# Side chains at the interface of a minibinder and a DUF1232 protein

The starting design was a 63-residue minibinder of three helices, set against a site made mostly of loops on the DUF1232 domain-containing protein of *Desulfosarcina ovata*.

Target sequence: MADLFPEGLTKKEFDLLNRCSNEISDTPLDDLLKQAARHLEKVRCAHTENLFVNFKLARHIYQTFQRVTDEWENIPSHGKPWLKGMIRYFTLSSDLECDFTSPIGFDDDVEIMNACLRLAGREDLCIDPEDFDDV

Starting design: MSEAERRERIAIYAAKLFNRHEDHEELARQLRVFFKSQEEFQEIMAEVRKEMRIQRREAAAQQ

Predicted complex (target, then binder):
């Protein structure tokens, strides 16, 4: 009976993720990945101007999206809307941590991604943001 | 005081300033005065990130 919704998120994080998941229900997955790639390029540019921006972590998050989508047919149907929502969340430049203005600006993205990955049976892809602190 | 202890105290103080949402670019420039190479700066920023998380967890626990 458990595990129909991502767990371990604050109320604010869950509400934002839930909104993202609802917004993109009809959006093709390939379009979401293209939007995420454009966002990652913005992060790369921000890093060249501000070395505290954690581009290495943002790039790993994007690569994780690619791994999940490569095996999309194997994802349980109840997890797919949440995984699309996490990609949308990343693309909208989460204002909870201000991706371009905080040294830990992608930590909320990691928390959201890990929660969605656990729900989707991909805990093997979960990460610890501390593993990406030395850029 | 050891060099490692000095770096830890700098990281704790810088993390407090980053967590206040002050001018992060100016704070980073100030840190670059003491950590001039890109490698040295990235090393102190790794410690700053860890301290920012500790301070946020402690603040959340008081709620």
């Amino acid at each position: 009976m458990a595990d129909l919704f991502p767990e371990g998120l604050t109320k604010k994080e869950f509400d934002l993720l839930n909104r993202c998941s609802n917004e993109i229900s009809d959006t093709p997955l390939d379009d979401l990945l293209k939007q995420a790639a454009r966002h990652l390029e913005k992060v790369r540019c921000a890093h060249t101007e501000n070395l505290f921006v954690n581009f290495k972590l943002a790039r790993h998050i994007y690569q994780t999206f690619q791994r999940v989508t490569d095996e999309w047919e194997n994802i349980p149907s109840h997890g797919k809307p949440w995984l699309k929502g996490m990609i949308r969340y990343f693309t909208l430049s989460s204002d909870l941590e201000c991706d371009f203005t905080s040294p830990i600006g992608f930590d909320d993205d990691v928390e959201i991604m890990n929660a969605c990955l656990r729900l989707a049976g991909r805990e093997d892809l979960c990460i610890d943001p501390e593993d990406f602190d030395d850029v | 005081m050891s060099e490692a202890e000095r770096r830890e105290r700098i990281a704790i103080y810088a993390a407090k300033l980053f967590n206040r949402h002050e001018d992060h670019e100016e704070l980073a420039r100030q840190l670059r005065v003491f950590f001039k190479s890109q490698e040295e700066f990235q090393e102190i920023m790794a410690e700053v990130r860890k301290e920012m998380r500790i301070q946020r967890r402690e603040a959340a626990a008081q709620q």

All structures and effects on binding described here were computed, not measured.

Binder helix 3 supplied most of the contacts. Its R49 hydrogen-bonded to the backbone of target F52, P103 and D133, while its R53 formed salt bridges with target D107 and D133. Helix 2 lay against target N50, F52 and T101, and helix 1 reached target P103 through F18. Each variant was made by mutating the best design so far, so every mutation refers to a binder residue.

## Contacts around target F52 and I104

The first variant combined A28→I in helix 2 with A46→G and M52→R in helix 3. A28 had rested on target F52, A46 on target D133, and M52 on target P103 and I104. Binding was expected to be weaker than the starting design's. No reliable bound arrangement emerged. Crowding by isoleucine, a helix loosened by glycine, or a charge on a nonpolar patch could each have contributed.

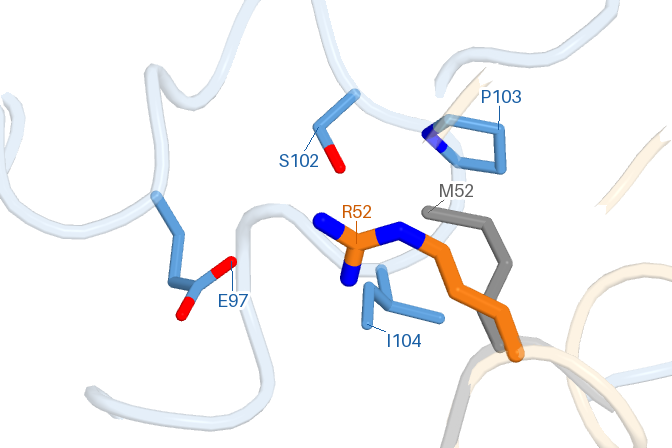
Binder M52→R, laid onto the earlier pose near target E97, P103 and I104, with the old side chain gray, the new one orange and target residues blue. In every panel, a dashed line is a polar contact in that particular model; the text follows the consensus of the predictions, so the two can differ.

Next came F18→T, Q42→N and R53→H. F18 had touched target P103, Q42 had hydrogen-bonded to the backbone of target L51, and R53 had paired with target D107 and D133. Given these mutations, the variant was expected to fall short of the starting design. Its placement was uncertain, but all three side chains became shorter and may have lost reach.

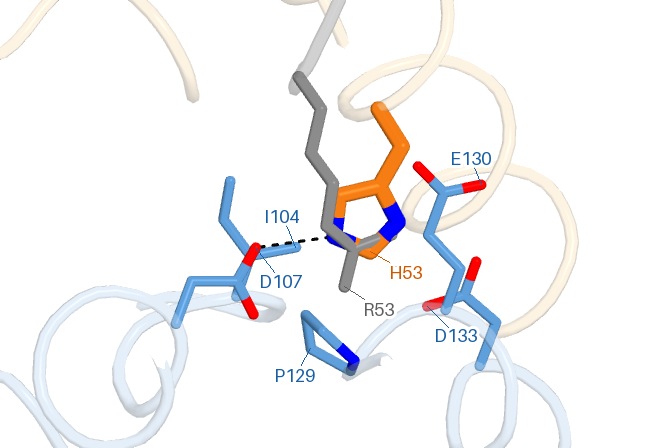
Binder R53→H beside target I104, D107, E130 and D133.

R20→E, H24→N and I44→F changed one residue in each helix. Only H24 had made steady contact, lying against target F52, T101 and S102 and hydrogen-bonding to the T101 backbone. Predicted binding went up, and all three mutations were carried forward. N24 kept the hydrogen bond and the packing on target F52 and T101, while E20 and F44 made no lasting contact. A compact amide may suit this loop, although the contacts did not show which mutation helped.

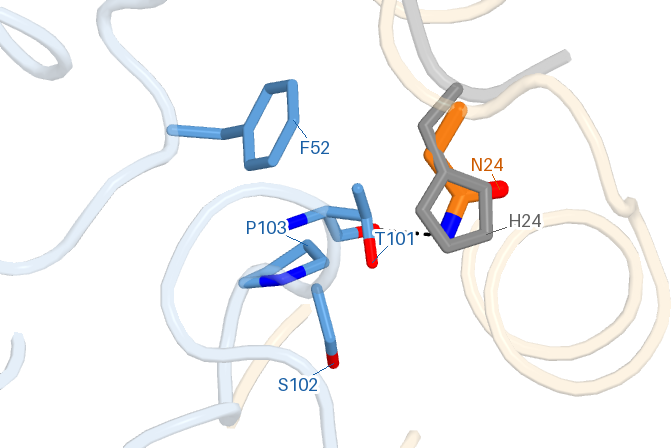
Binder H24→N beside target F52, T101, S102 and P103.

N24→Q and E25→L altered neighbours in helix 2. N24 had bonded to the target T101 backbone, and E25 had lain against target N50 and F52. The computed verdict was a severely impaired binder, with no dependable position on the target. Glutamine's extra methylene may have misplaced the amide, while leucine removed a polar partner for target N50.

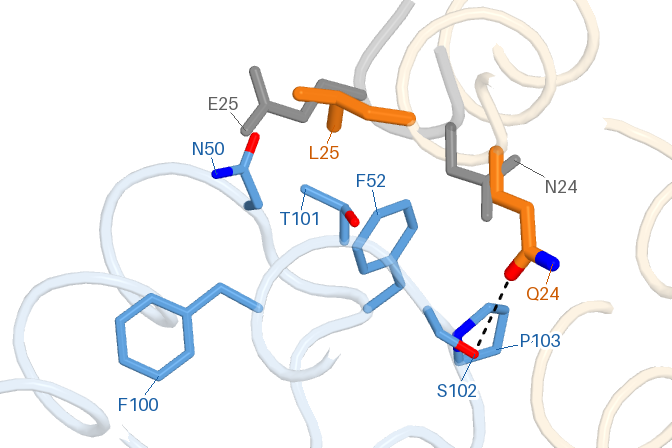
Binder N24→Q and E25→L beside target N50, F52 and T101.

Another variant carried E25→N, A28→Q and Q38→R. E25 had touched target N50 and F52, A28 target F52, and Q38, in helix 3, target L51. All told, it was predicted to bind more weakly than the best design so far. Q28 gained a hydrogen bond to the target L51 backbone and R38 still met L51, but N25 only grazed its partners, and binder R56 lost its salt bridge to target E97. The new bond apparently did not repay the losses.

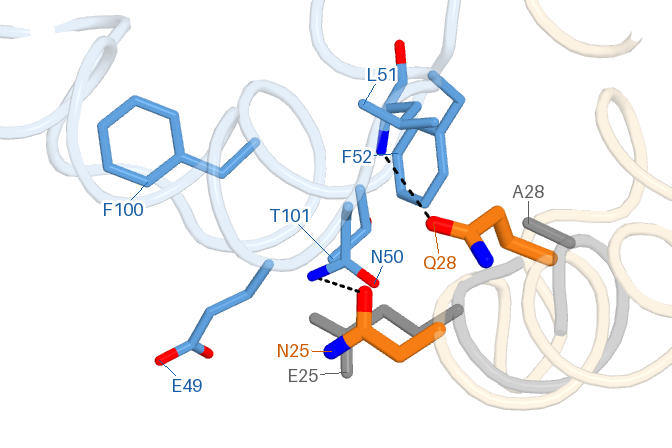
Binder E25→N and A28→Q beside target N50, L51 and F52.

## Helix 3 and the target's loop backbones

Q42→Y, R49→V and K50→T all fell in helix 3. Q42 had bonded to the backbone of target L51 and R49 to that of target F52, P103 and D133, whereas K50 had only brushed target E130 and D133. The modelled outcome was a large loss of binding, and the complex could not be placed reliably. A likely cause was valine, whose short nonpolar side chain cannot replace arginine's hydrogen bonds, though the other mutations may have contributed.

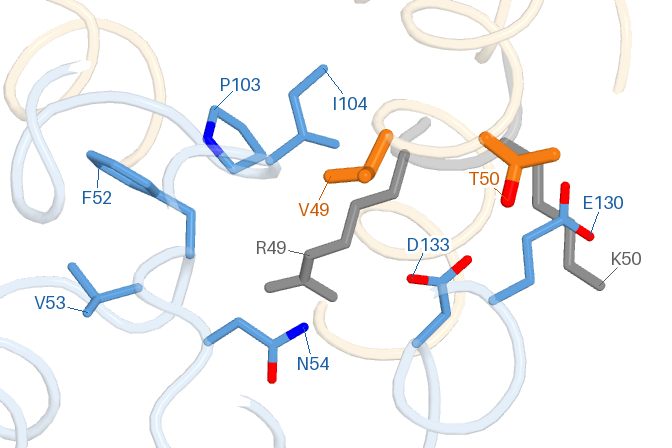
Binder R49→V and K50→T, laid onto the earlier pose near target F52, P103, E130 and D133.

N24→Q and E25→L then returned alongside R49→A, replacing side chains that had met target T101, target N50 and the loop backbones, respectively. Binding was expected to be far weaker than that of the best design so far. No trustworthy complex resulted. Because the helix 2 pair had already fared very badly, the cost of alanine could not be separated out.

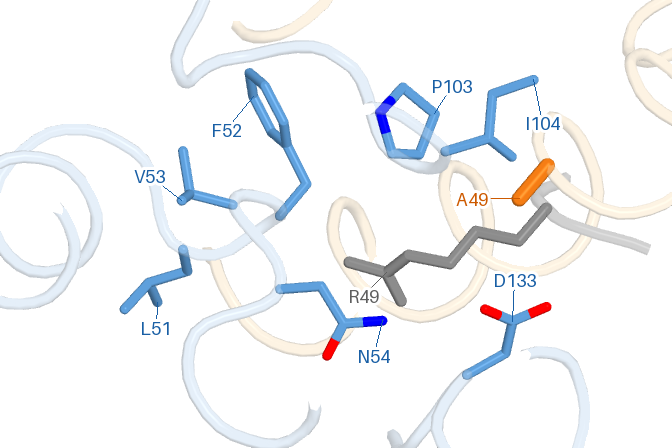
Binder R49→A beside target F52, P103, I104 and D133.

E25→A trimmed the side chain lying on target N50 and F52, and R49→Q put an amide where arginine had bridged the target's loops. With this pair, the variant was expected to fall far short of the best design so far. Its binding geometry remained unresolved. Glutamine can donate hydrogen bonds, but it probably lacked the length and broad charged tip needed to join separate loops.

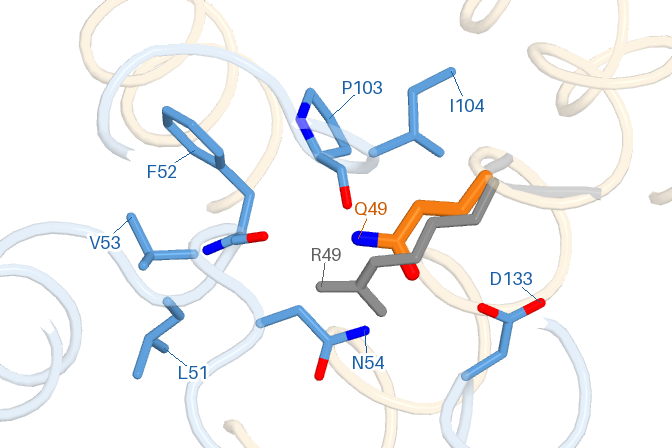
Binder R49→Q, laid onto the earlier pose near target F52, P103 and D133.

N24→H restored the original residue where asparagine had bonded to target T101, and K50→R changed a lysine that had skimmed target E130 and D133. Predicted binding went down sharply, and no convincing placement was found. The contacts did not explain this, since histidine had made the same bond in the starting design and arginine preserved the charge.

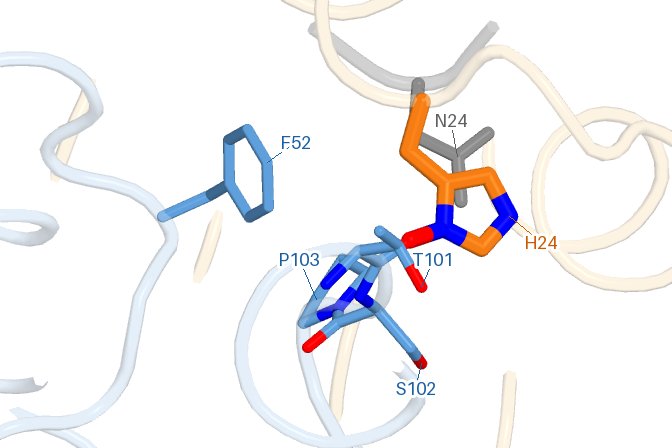
Binder N24→H beside target F52, T101, S102 and P103.

Q42→K, made alone, replaced the helix 3 glutamine that had bonded to the target L51 backbone. The prediction was an improved binder, and K42 was kept. The lysine formed a salt bridge with target D134 and lay against target V135. Binder R49 gained a bond to the target D134 backbone and binder K50 settled on target E130, although binder R56 lost its pairing with target E97. A positive charge probably suited the target's acidic C-terminal end.

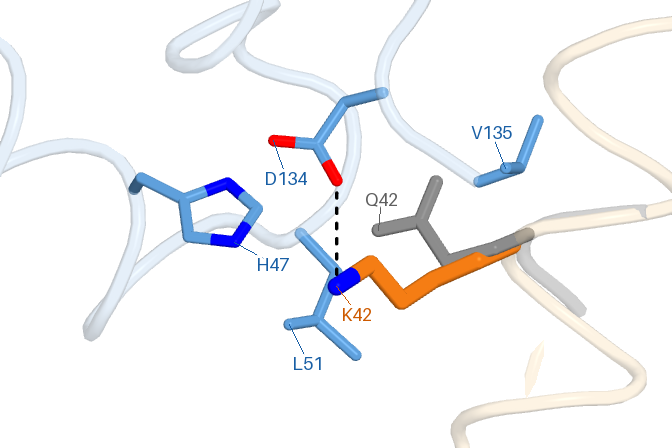
Binder Q42→K beside target L51, D134 and V135.

F18→Y added a hydroxyl to the ring resting on target P103, while R49→S shortened the residue now bonded to the backbone of target F52, P103 and D134. Overall, this variant was predicted to bind much more weakly, and it had no well-defined position. Serine was the likelier cause, since it could hardly span the distance that arginine had covered.

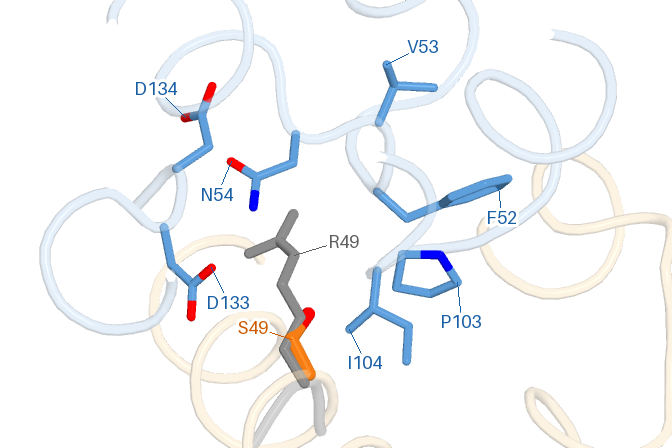
Binder R49→S, laid onto the earlier pose near target F52, P103, D133 and D134.

M45→R changed the helix 3 methionine that had nestled against target F52 and P103. The computed result was a large loss of binding. With no credible complex to inspect, the reason stayed uncertain. In this sequence, arginine may have given up nonpolar packing without settling on polar partners.

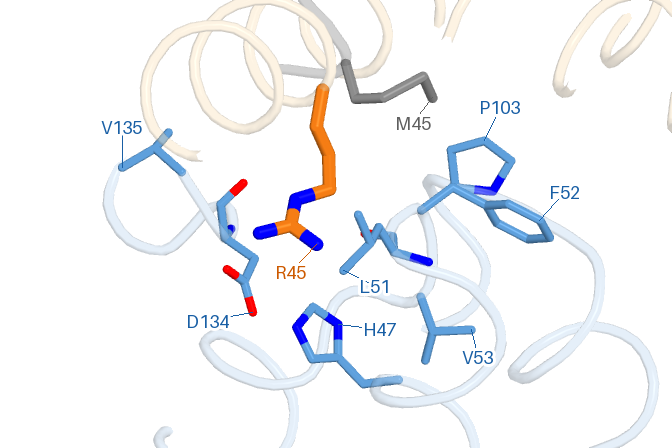
Binder M45→R, laid onto the earlier pose near target F52, P103, D134 and V135.

## The flank formed by helices 1 and 2

E25→L was next made alone. The glutamate had hydrogen-bonded to target N50 and packed against both N50 and F52. Binding was expected to be weaker than that of the best design so far. Leucine still touched target N50 but lost the hydrogen bond and the F52 contact, suggesting that this position benefited from a polar tip with enough reach.

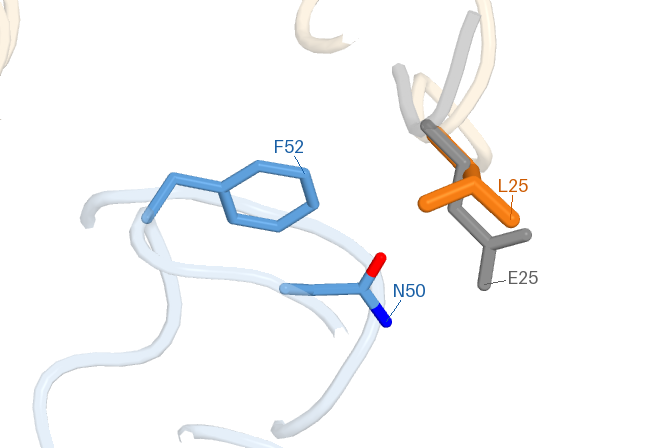
Binder E25→L beside target N50 and F52.

In helix 1, F18→L and N19→I replaced the ring on target P103 and an amide in faint contact with target I104. Given both mutations, the variant was expected to lag far behind the best design so far. It could not be positioned with confidence. Aromatic rings stack well on proline, so losing the ring may have mattered, but isoleucine could also have been responsible.

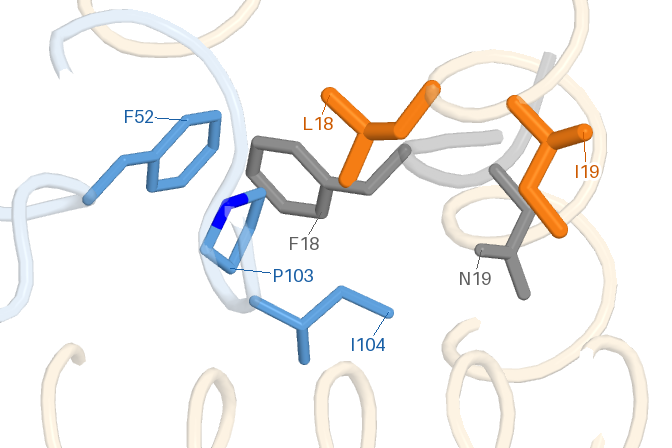
Binder F18→L and N19→I beside target F52, P103 and I104.

N24→H and K42→Q restored two starting residues. N24 had bonded to the target T101 backbone, and K42 had paired with target D134. Predicted binding dropped steeply, leaving no reliable bound arrangement. Only H24 distinguished this sequence from the design that preceded K42, which suggested that asparagine mattered, at least with E20 and F44 present.

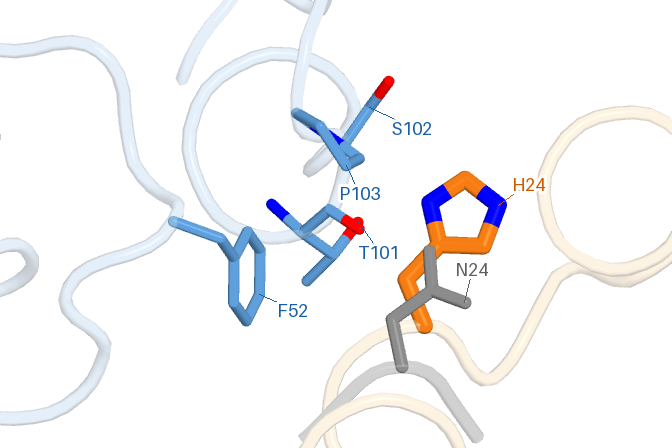
Binder N24→H near target F52, T101, S102 and P103.

## The centre of the interface and its surroundings

M45→R was then combined with I54→R, both in helix 3. M45 had lain on target F52 and P103, whereas I54 had no steady target partner. The computed verdict was an improved binder, and both mutations were carried forward.

R45 hydrogen-bonded to the backbone of target L51 and V135, formed a salt bridge with target D134 and packed against target F52. Binder F18, L31 and F41 also closed around F52, while binder N24 lost its bond to the target T101 backbone and binder E25 let go of target N50. Arginine seemed to use both its nonpolar stem and its charged tip. Since M45→R alone had been very damaging in the same parent, I54→R made the difference, yet R54 had no steady target contact to explain it.

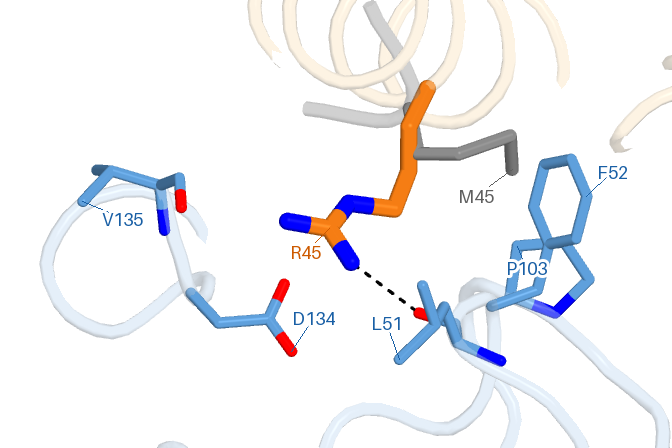
Binder M45→R beside target L51, F52, D134 and V135.

Y13→A and F18→Y followed in helix 1. Y13 had no regular contact with the target, and F18 had rested on target F52 and P103. On balance, the variant was predicted to bind about as well as the best design so far, and it was not adopted. Y18 kept both contacts and A13 gained none, so either aromatic ring appeared acceptable at position 18. This also pointed toward serine as the problem when F18→Y had accompanied R49→S.

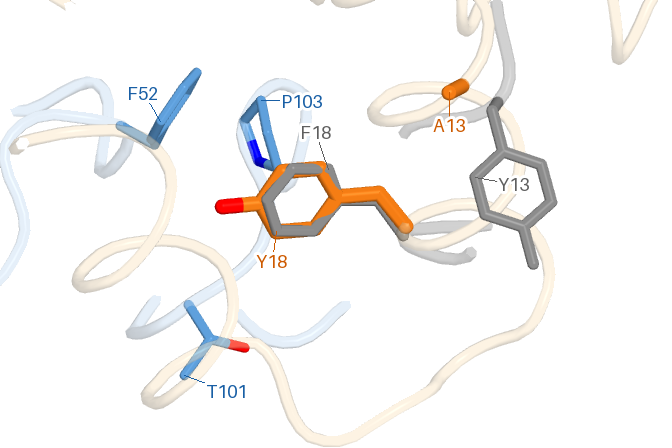
Binder F18→Y and Y13→A, shown with target F52, T101 and P103.

E3→R in helix 1 and H21→G in the following loop changed residues that had no steady hold on the target. The modelled outcome was an improvement in binding, and both were retained. Neither new residue engaged the target steadily, but binder E25 regained its packing against target N50. Glycine may have eased the turn into helix 2, or the added positive charge may have suited the acidic target. Neither mutation was tested alone.

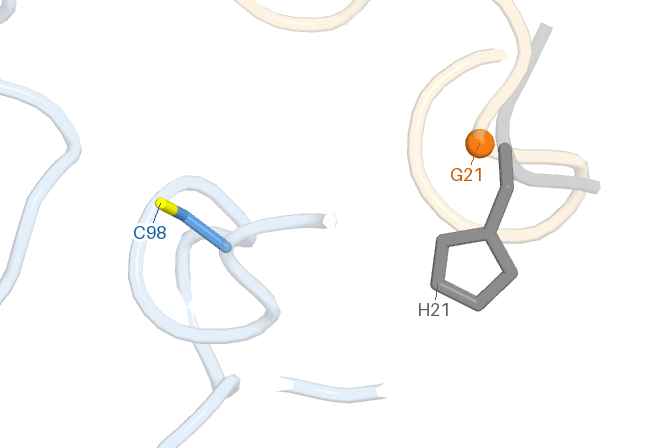
Binder H21→G, shown with target C98.

R53→H, on its own, replaced the helix 3 arginine that had lain against target I104 and E130 and formed salt bridges with target D107 and D133. Binding was expected to be far weaker than that of the best design so far. Histidine still touched target I104 and hydrogen-bonded to target D107, but the salt bridges disappeared. Binder R49 also lost its bond to the target D133 backbone, and binder R45 shifted a backbone bond from target V135 to D134. A shorter, mostly neutral side chain probably could not satisfy this acidic cluster.

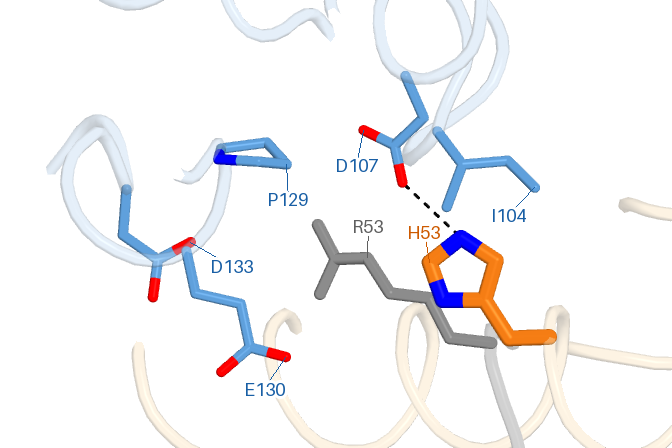
Binder R53→H near target I104, D107, E130 and D133.

## The interface as a whole

The best design overall carried E3→R, R20→E, H21→G, H24→N, Q42→K, I44→F, M45→R and I54→R. It was predicted to bind far better than the starting design, with a confidently modelled interface.

Final design: MSRAERRERIAIYAAKLFNEGEDNEELARQLRVFFKSQEEFKEFRAEVRKEMRRQRREAAAQQ

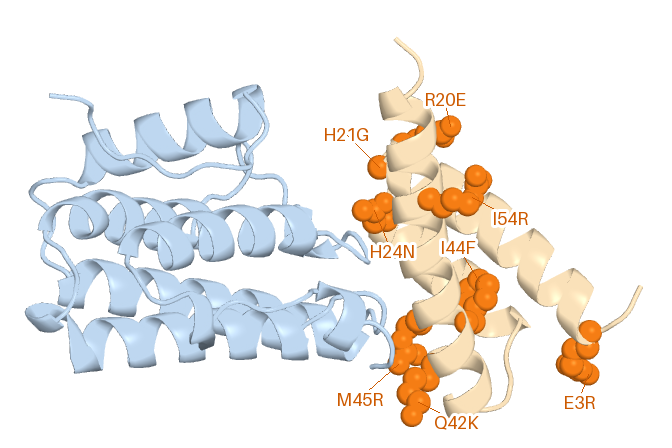
The final complex, with the target pale blue, the binder pale orange and side chains that differ from the start as orange spheres.

The predictions favored long, positively charged side chains along binder helix 3. R49 tied together the backbone of target F52, P103 and D133, and every variant that replaced it fared much worse, although each carried other mutations. R53 paired with target D107 and D133, and K42 lay against target D134 and V135. R45 reached the backbone of target L51 and V135, but was favored only together with R54. The salt bridges that K42 and R45 had each made to target D134 were absent from the final model.

The predictions also favored nonpolar cover for the target's hydrophobic loop residues. Binder F18, A28, L31, F41, F44 and V48 surrounded target F52, while binder M52 covered target P103 and I104. An aromatic ring appeared to suit binder position 18. On helix 2, the preferred residues were a compact asparagine at 24 and a glutamate at 25, hydrogen-bonded to target T101 and N50, respectively.

The changes to avoid, by the same predictions, were shortening binder R49 or R53, putting leucine at 25, and introducing R45 alone. Larger residues at 24 or 28 also appeared unfavorable, though only in combination with other mutations.